Designing a minibinder against 40S ribosomal protein S24

The target was 40S ribosomal protein S24, with this sequence: MSTATIRTRRYMSNRLLCRKQMVCDVLHPGLASVSKKEIREKLAVMYKTTPDVVFVFGFRTNFGGGKSTGFALIYDTLDHAKKFEPKHRLGRHGLYEKKKMTRKQRKERKNRMKKE

The starting binder was: ESAAEKFIRLLAEGEGKDLTVEEAIEAYQKMEDYLAEMEMEIEESGESAEAAEEEFRELMERYMDFMEKVYERIFQ

The two are predicted to dock like this:
């Protein structure tokens, strides 16, 4: 039986950016990791909102396994999320489409920048 | 100058100041853009990004400290 428990800390309601922000601890004994989709769904339930306004990032499994720590932002509305959330993270949710380059093109561009 | 170096400079410029609401929002948006650039660079580097991931998490923690202090000054 696999279960994951979410605990939040450093919780702050940021009225300037119309969001709630927190450090998110995920306890997943017996599991290698927990998907961001699952984390977003669990946070949405905990804070009585929808996953669309929940953004998670920066997760890393702690030494010893079974626990991961990352960051979570929960916006008041989707419109506020579109206004304040970086386009990179909006793109993960399908809310912003960056000018697409192939993986090969991105690698070539990155390599040129490193040489300079 | 790297995204991390730009973020650190912007953070240092804003620490301890009595920012207006407008100034705070502008700083937050710029800082979040730099953090997103760091996040993208880590994703592109894959498994070789361990040190960069640690730096990102440290800077994110400092960013959370900064936001808390600015918020207290504006609303205290």
């Amino acid at each position: 039986m696999s279960t994951a428990t979410i605990r939040t800390r450093r919780y702050m309601s940021n009225r300037l950016l119309c969001r709630k922000q927190m450090v998110c601890d995920v306890l997943h004994p017996g599991l290698a990791s927990v998907s961001k989709k699952e984390i977003r769904e669990k946070l949405a339930v905990m804070y009585k909102t929808t996953p669309d306004v929940v953004f998670v990032f920066g997760f890393r499994t702690n030494f010893g396994g079974g626990k991961s720590t990352g960051f979570a932002l929960i916006y008041d509305t989707l419109d506020h999320a579109k206004k304040f959330e970086p386009k990179h993270r909006l793109g993960r949710h399908g809310l912003y489409e960056k000018k697409k380059m192939t993986r090969k093109q991105r690698k070539e561009r990155k390599n040129r920048m490193k040489k300079e | 100058e790297s995204a991390a170096e730009k973020f650190i400079r912007l953070l240092a410029e804003g620490e301890g100041k009595d920012l207006t609401v407008e100034e705070a929002i502008e700083a937050y948006q710029k800082m979040e853009d730099y953090l997103a650039e760091m996040e993208m660079e880590i994703e592109e580097s894959g498994e070789s990004a361990e040190a960069a991931e640690e730096e990102f998490r440290e800077l994110m923690e400092r960013y959370m400290d900064f936001m808390e202090k600015v918020y207290e000054r504006i609303f205290q």

All structures and changes in binding described here were predicted by computation, and none was checked by measurement.

The first step, Y71→E in the binder's third helix, gave a predicted gain and was kept. The tyrosine had rested against target M12, N14 and R15 and hydrogen-bonded to R15. Glutamate formed a salt bridge with R15 and a hydrogen bond to its backbone, while binder E68 settled against M12. The benefit may have come from shedding the bulky ring as much as from adding charge.

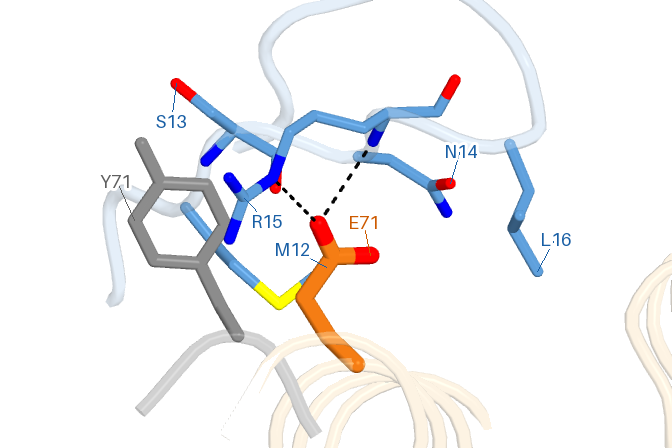
Y71→E beside target M12, N14 and R15, with the old side chain gray, the new one orange and target residues blue. Here and below, any dashes link polar atoms that lie close in one sampled model; the discussion ignores those that don't recur across predictions.

Next, D33→L with D65→E left the ranking about level and was not adopted. Binder position 33 made no lasting contact in either form. At 65, the longer glutamate only grazed target R10, where aspartate had formed a salt bridge, suggesting that this ion pair contributed little.

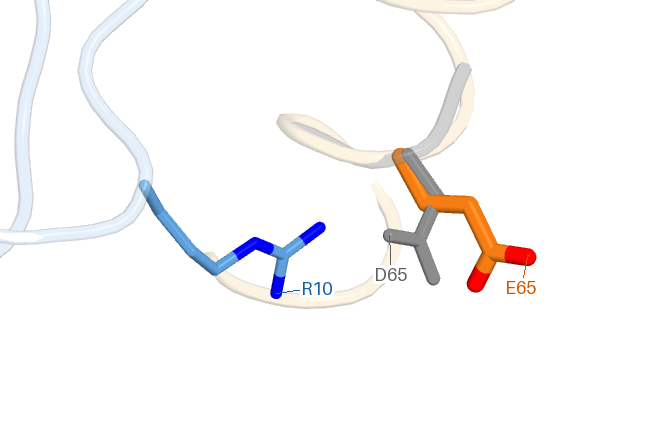
D65→E near target R10.

E71→A made no clear predicted difference, so glutamate stayed. Alanine gave up the salt bridge and backbone hydrogen bond to target R15 and merely brushed M12. Since these bonds could go at little cost, the earlier gain probably owed more to removing tyrosine.

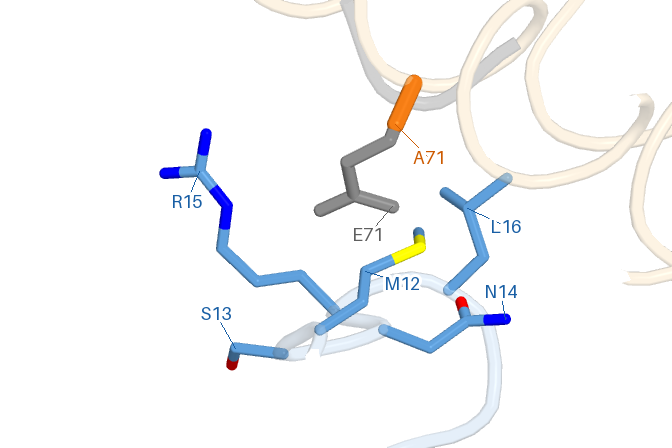
E71→A beside target M12 and R15.

The combination I25→L, Y28→K and E50→R ranked worse and was dropped. Binder L25 touched target L16 as isoleucine had. K28 kept L17 and reached the backbone of target F84, but let go of L16. R50 replaced a salt bridge to target R60 with a like-charge encounter, although binder E53 took over the pairing. Repulsion and weaker packing, including binder M64 leaving target R10 and V23, were both plausible causes.

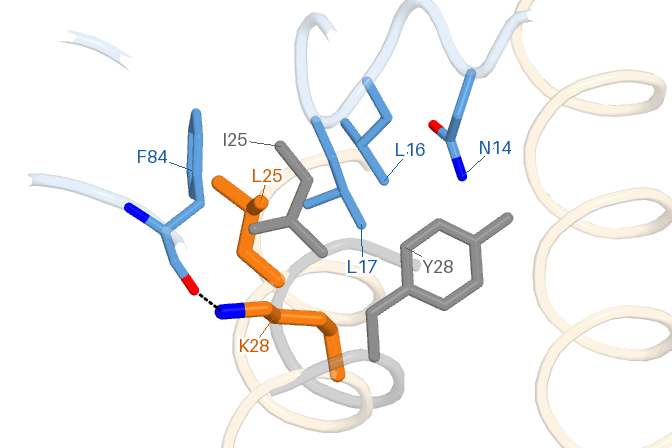
Y28→K and I25→L near target L16, L17 and F84.

A27→V with M67→Q was favored by the calculation and became the best design so far. Binder position 27 had no steady target contact before or after. M67 had simply leaned on target Q21, whereas glutamine hydrogen-bonded to it and packed against M12. An amide is a natural partner for another amide, though valine could also have helped indirectly.

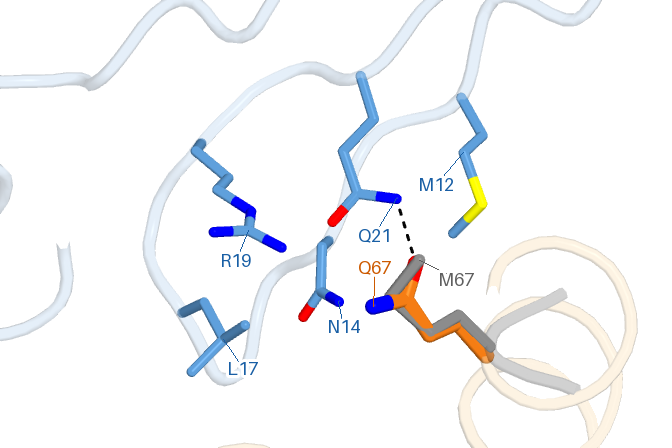
M67→Q near target M12 and Q21.

E32→P with E39→D produced a large predicted loss and was discarded. Binder E32 had formed salt bridges with target R19 and R89, while E39 had paired with R89 and R92 and lain against F57 and H88. The variant could not be placed reliably on the target, so its contacts were unknown. Proline may have disrupted the second helix, and the shorter aspartate may have fallen short of its partners.

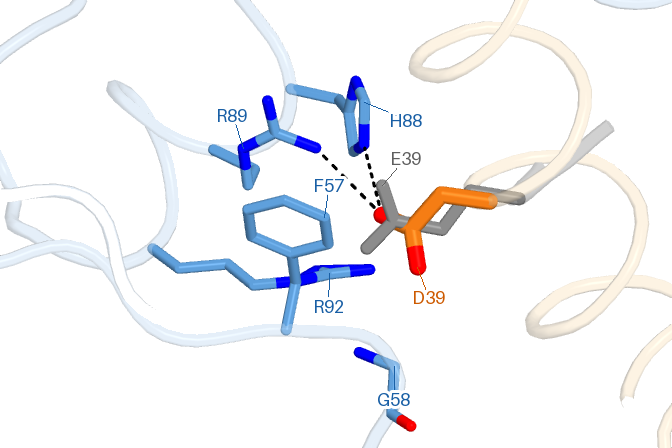
E39→D with target F57, H88, R89 and R92.

Y28→Q, E32→Q and E61→Y together made a better predicted binder, and all were carried forward. Binder Q28 gave up the tyrosine's contact with target L16, kept L17 and hydrogen-bonded to N14. Q32 exchanged its salt bridges for hydrogen bonds to target R19 and the F84 backbone, and packed against P86. Y61 left the salt bridge with target R10 to lie on V23 and F71. Covering that hydrophobic strand surface may have been worth more than an ion pair, but no substitution was tested alone.

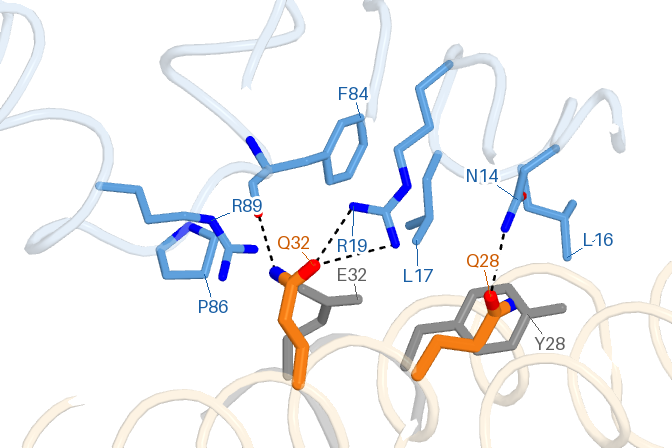
E32→Q and Y28→Q among target N14, L17, R19, F84 and P86.

With I25→V, E26→A and D65→S, predicted binding was essentially unchanged, and the best design so far stood. The smaller valine still reached target L16, and binder position 26 remained out of steady contact. Serine replaced the salt bridge to target R10 with a hydrogen bond, apparently an adequate exchange.

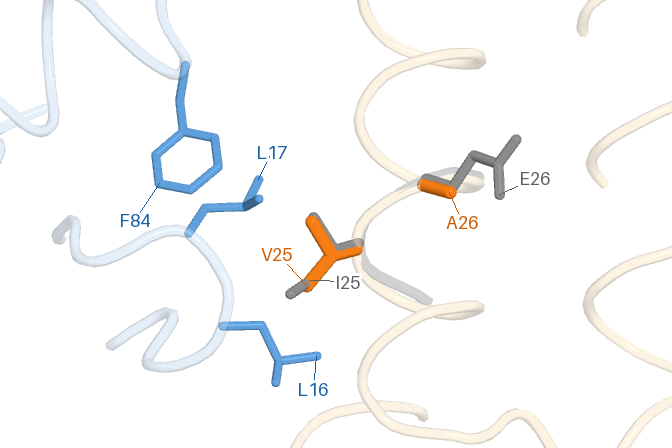
I25→V and E26→A near target L16 and L17.

A36→D was expected to reduce affinity and was not kept. Alanine had sat against target P86. Aspartate retained that contact and both touched and hydrogen-bonded to target H88. Binder E43 also gained a hydrogen bond to H88, but E39 lost its own. The extra carboxylate may have crowded the site or been costly to strip of water.

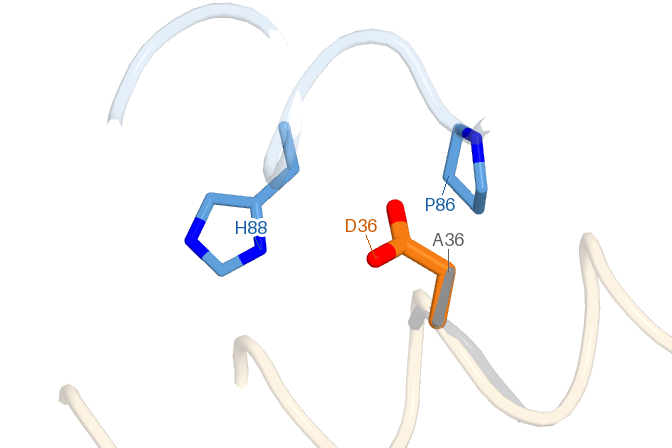
A36→D beside target P86 and H88.

Combining Q29→M, A36→D and R57→H gave no net predicted change, and the set was left behind. Binder D36 again bonded to target H88 as E39 lost that bond. M29 added target L17 to the existing F84 contact. H57 kept the hydrogen bond to the target G58 backbone and lost the one to T69, but removed a like charge near R60 and packed against R60 and F71. Either partner substitution may have offset the aspartate's cost.

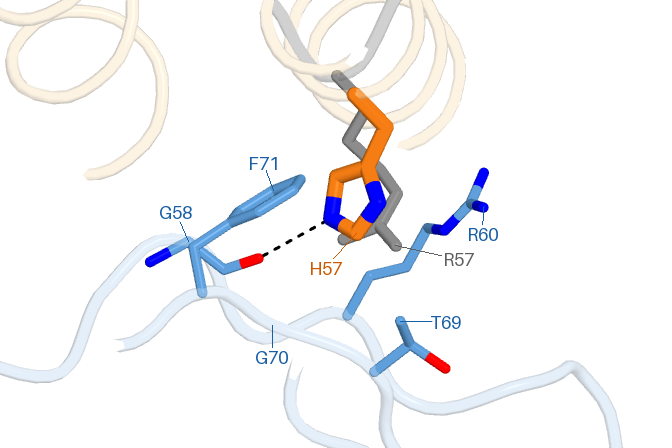
R57→H near target G58, R60, T69 and F71.

D65→S on its own ranked about the same, so aspartate remained. The salt bridge to target R10 again became a hydrogen bond. Charge here seemed dispensable, perhaps because binder E68 also paired with that arginine.

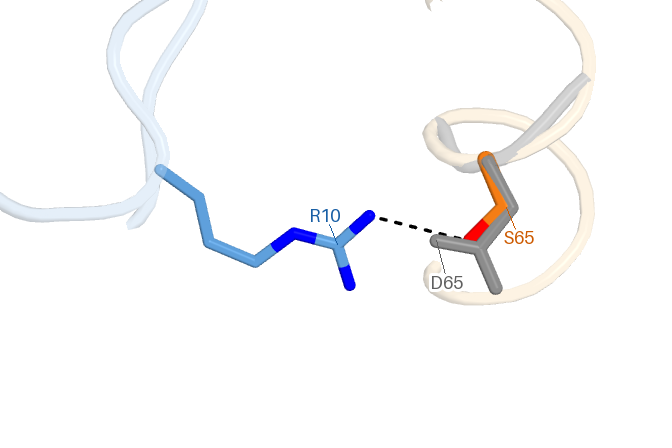
D65→S beside target R10.

The calculation disfavored E43→G, F56→L and E71→D, which were not retained. Binder G43 lost the salt bridge to target R92, L56 no longer held target F57, and D71 exchanged the bonds to target R15 for contact with M12. Because alanine had been tolerated at 71, the other positions were likelier culprits. Glycine also tends to destabilize helices.

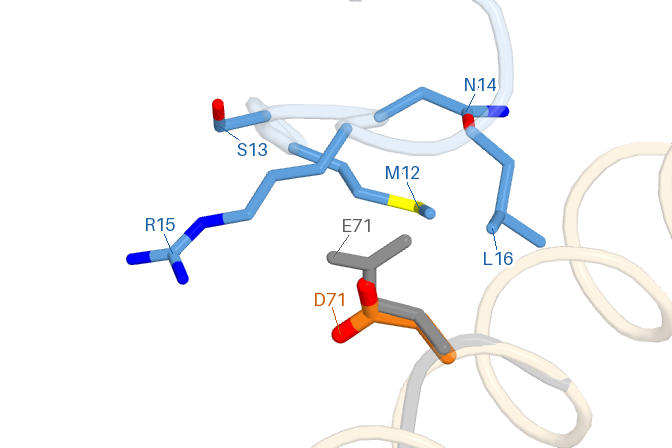
E71→D near target M12 and R15.

L35→F was a poorer predicted binder and was set aside. Neither side chain made steady contact with the target, yet binder E39 lost its packing against target F57. The larger ring may have shifted the binder's helices, but direct contacts did not explain the result.

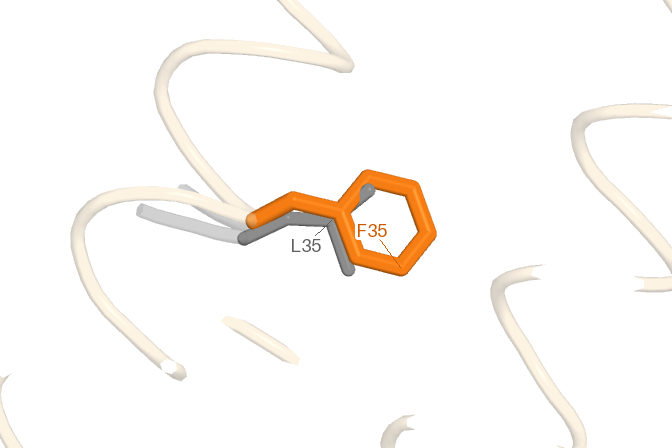
L35→F, with no target residue near enough to be drawn.

Pairing A36→D with D65→S led to a predicted loss, and neither was kept. Binder S65 hydrogen-bonded to target R10, and D36 pressed against P86 and H88. Binder Q32 lost its hydrogen bonds to target R19 and F84, and E39 came away from F57. As serine alone had been neutral, the aspartate was probably responsible.

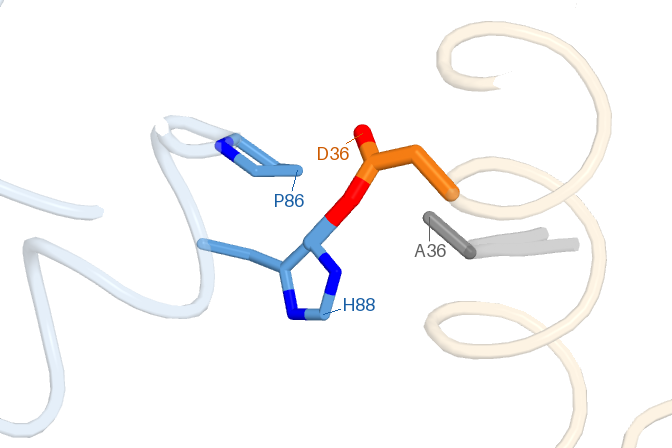
A36→D next to target P86 and H88.

A36→D, M64→S and Q67→L ranked far worse and were rejected. Binder D36 left target P86 for H88 and a salt bridge with R89. M64 had spread across target R10, M22, V23 and F71, whereas serine scarcely reached R10 and M12. L67 touched M12 but could not hydrogen-bond to Q21. Binder Q32 and R57 also lost their bonds to the target backbone. Removing the methionine plausibly left a gap in the hydrophobic contact, though its share was not isolated.

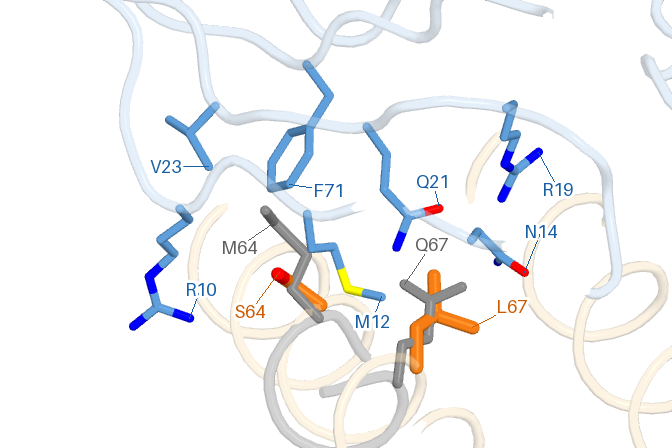
Q67→L and M64→S near target R10, M12, Q21, V23 and F71.

Q28→M, E54→K and F75→L were together expected to weaken binding and were not adopted. Binder M28 gained target L16 but surrendered the hydrogen bond to N14. K54 lost the salt bridge to target R60, and L75 kept R15 but not L16. Any of these losses could have mattered.

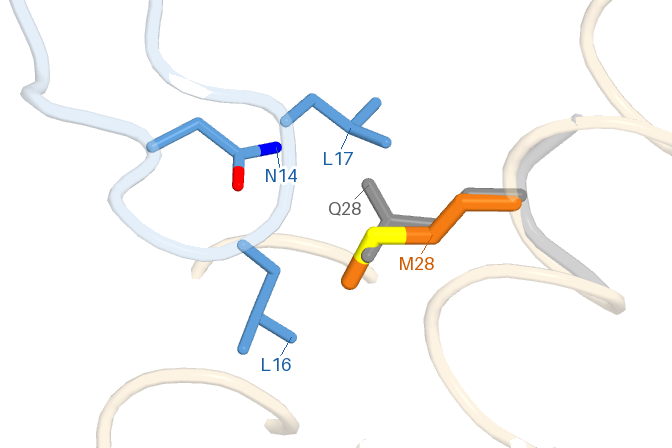
Q28→M near target N14, L16 and L17.

A24→S, A36→V and I74→R ranked worse, leaving the best design so far in place. Binder S24, like alanine, only skimmed target L16, while R74 packed against it more than isoleucine had. V36 touched target H88 as well as P86, and binder Q29 lost target F84. The result fitted limited room at 36, although valine's weaker helix preference or arginine's charge could also have contributed.

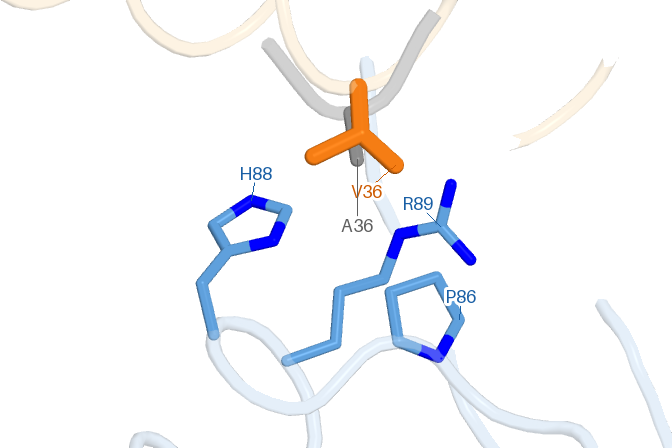
A36→V near target P86, H88 and R89.

The best design overall carried A27→V, Y28→Q, E32→Q, E61→Y, M67→Q and Y71→E. It ranked far better than the start, with a confidently predicted interface: ESAAEKFIRLLAEGEGKDLTVEEAIEVQQKMQDYLAEMEMEIEESGESAEAAEEEFRELMYRYMDFQEKVEERIFQ

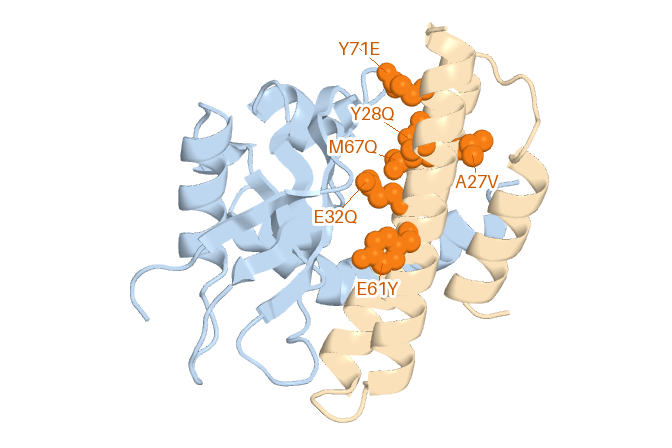
The whole final complex, with the target pale blue, the binder pale orange and side chains that differ from the start as orange spheres.

For this target, the predictions favored large hydrophobic side chains on the binder's third helix, with F56, M60, Y61 and M64 covering target F57, F71, V23 and M22. They favored glutamates at binder 39 and 43 facing target R89 and R92, an acid near target R60, and glutamines at binder 28, 32 and 67 for hydrogen bonds to target N14, R19 and Q21. Binder I25 and F75 covered target L16. Much of this evidence came from grouped substitutions, so individual contributions remained uncertain.

The calculations preferred alanine at binder 36 and leucine over phenylalanine at 35. Charge was optional at 65 and 71, where serine and alanine respectively served about as well. Designs were disfavored when they put proline or glycine in the second helix, shrank the hydrophobic residues at 56 or 64, or replaced the acids near target R60 with basic residues.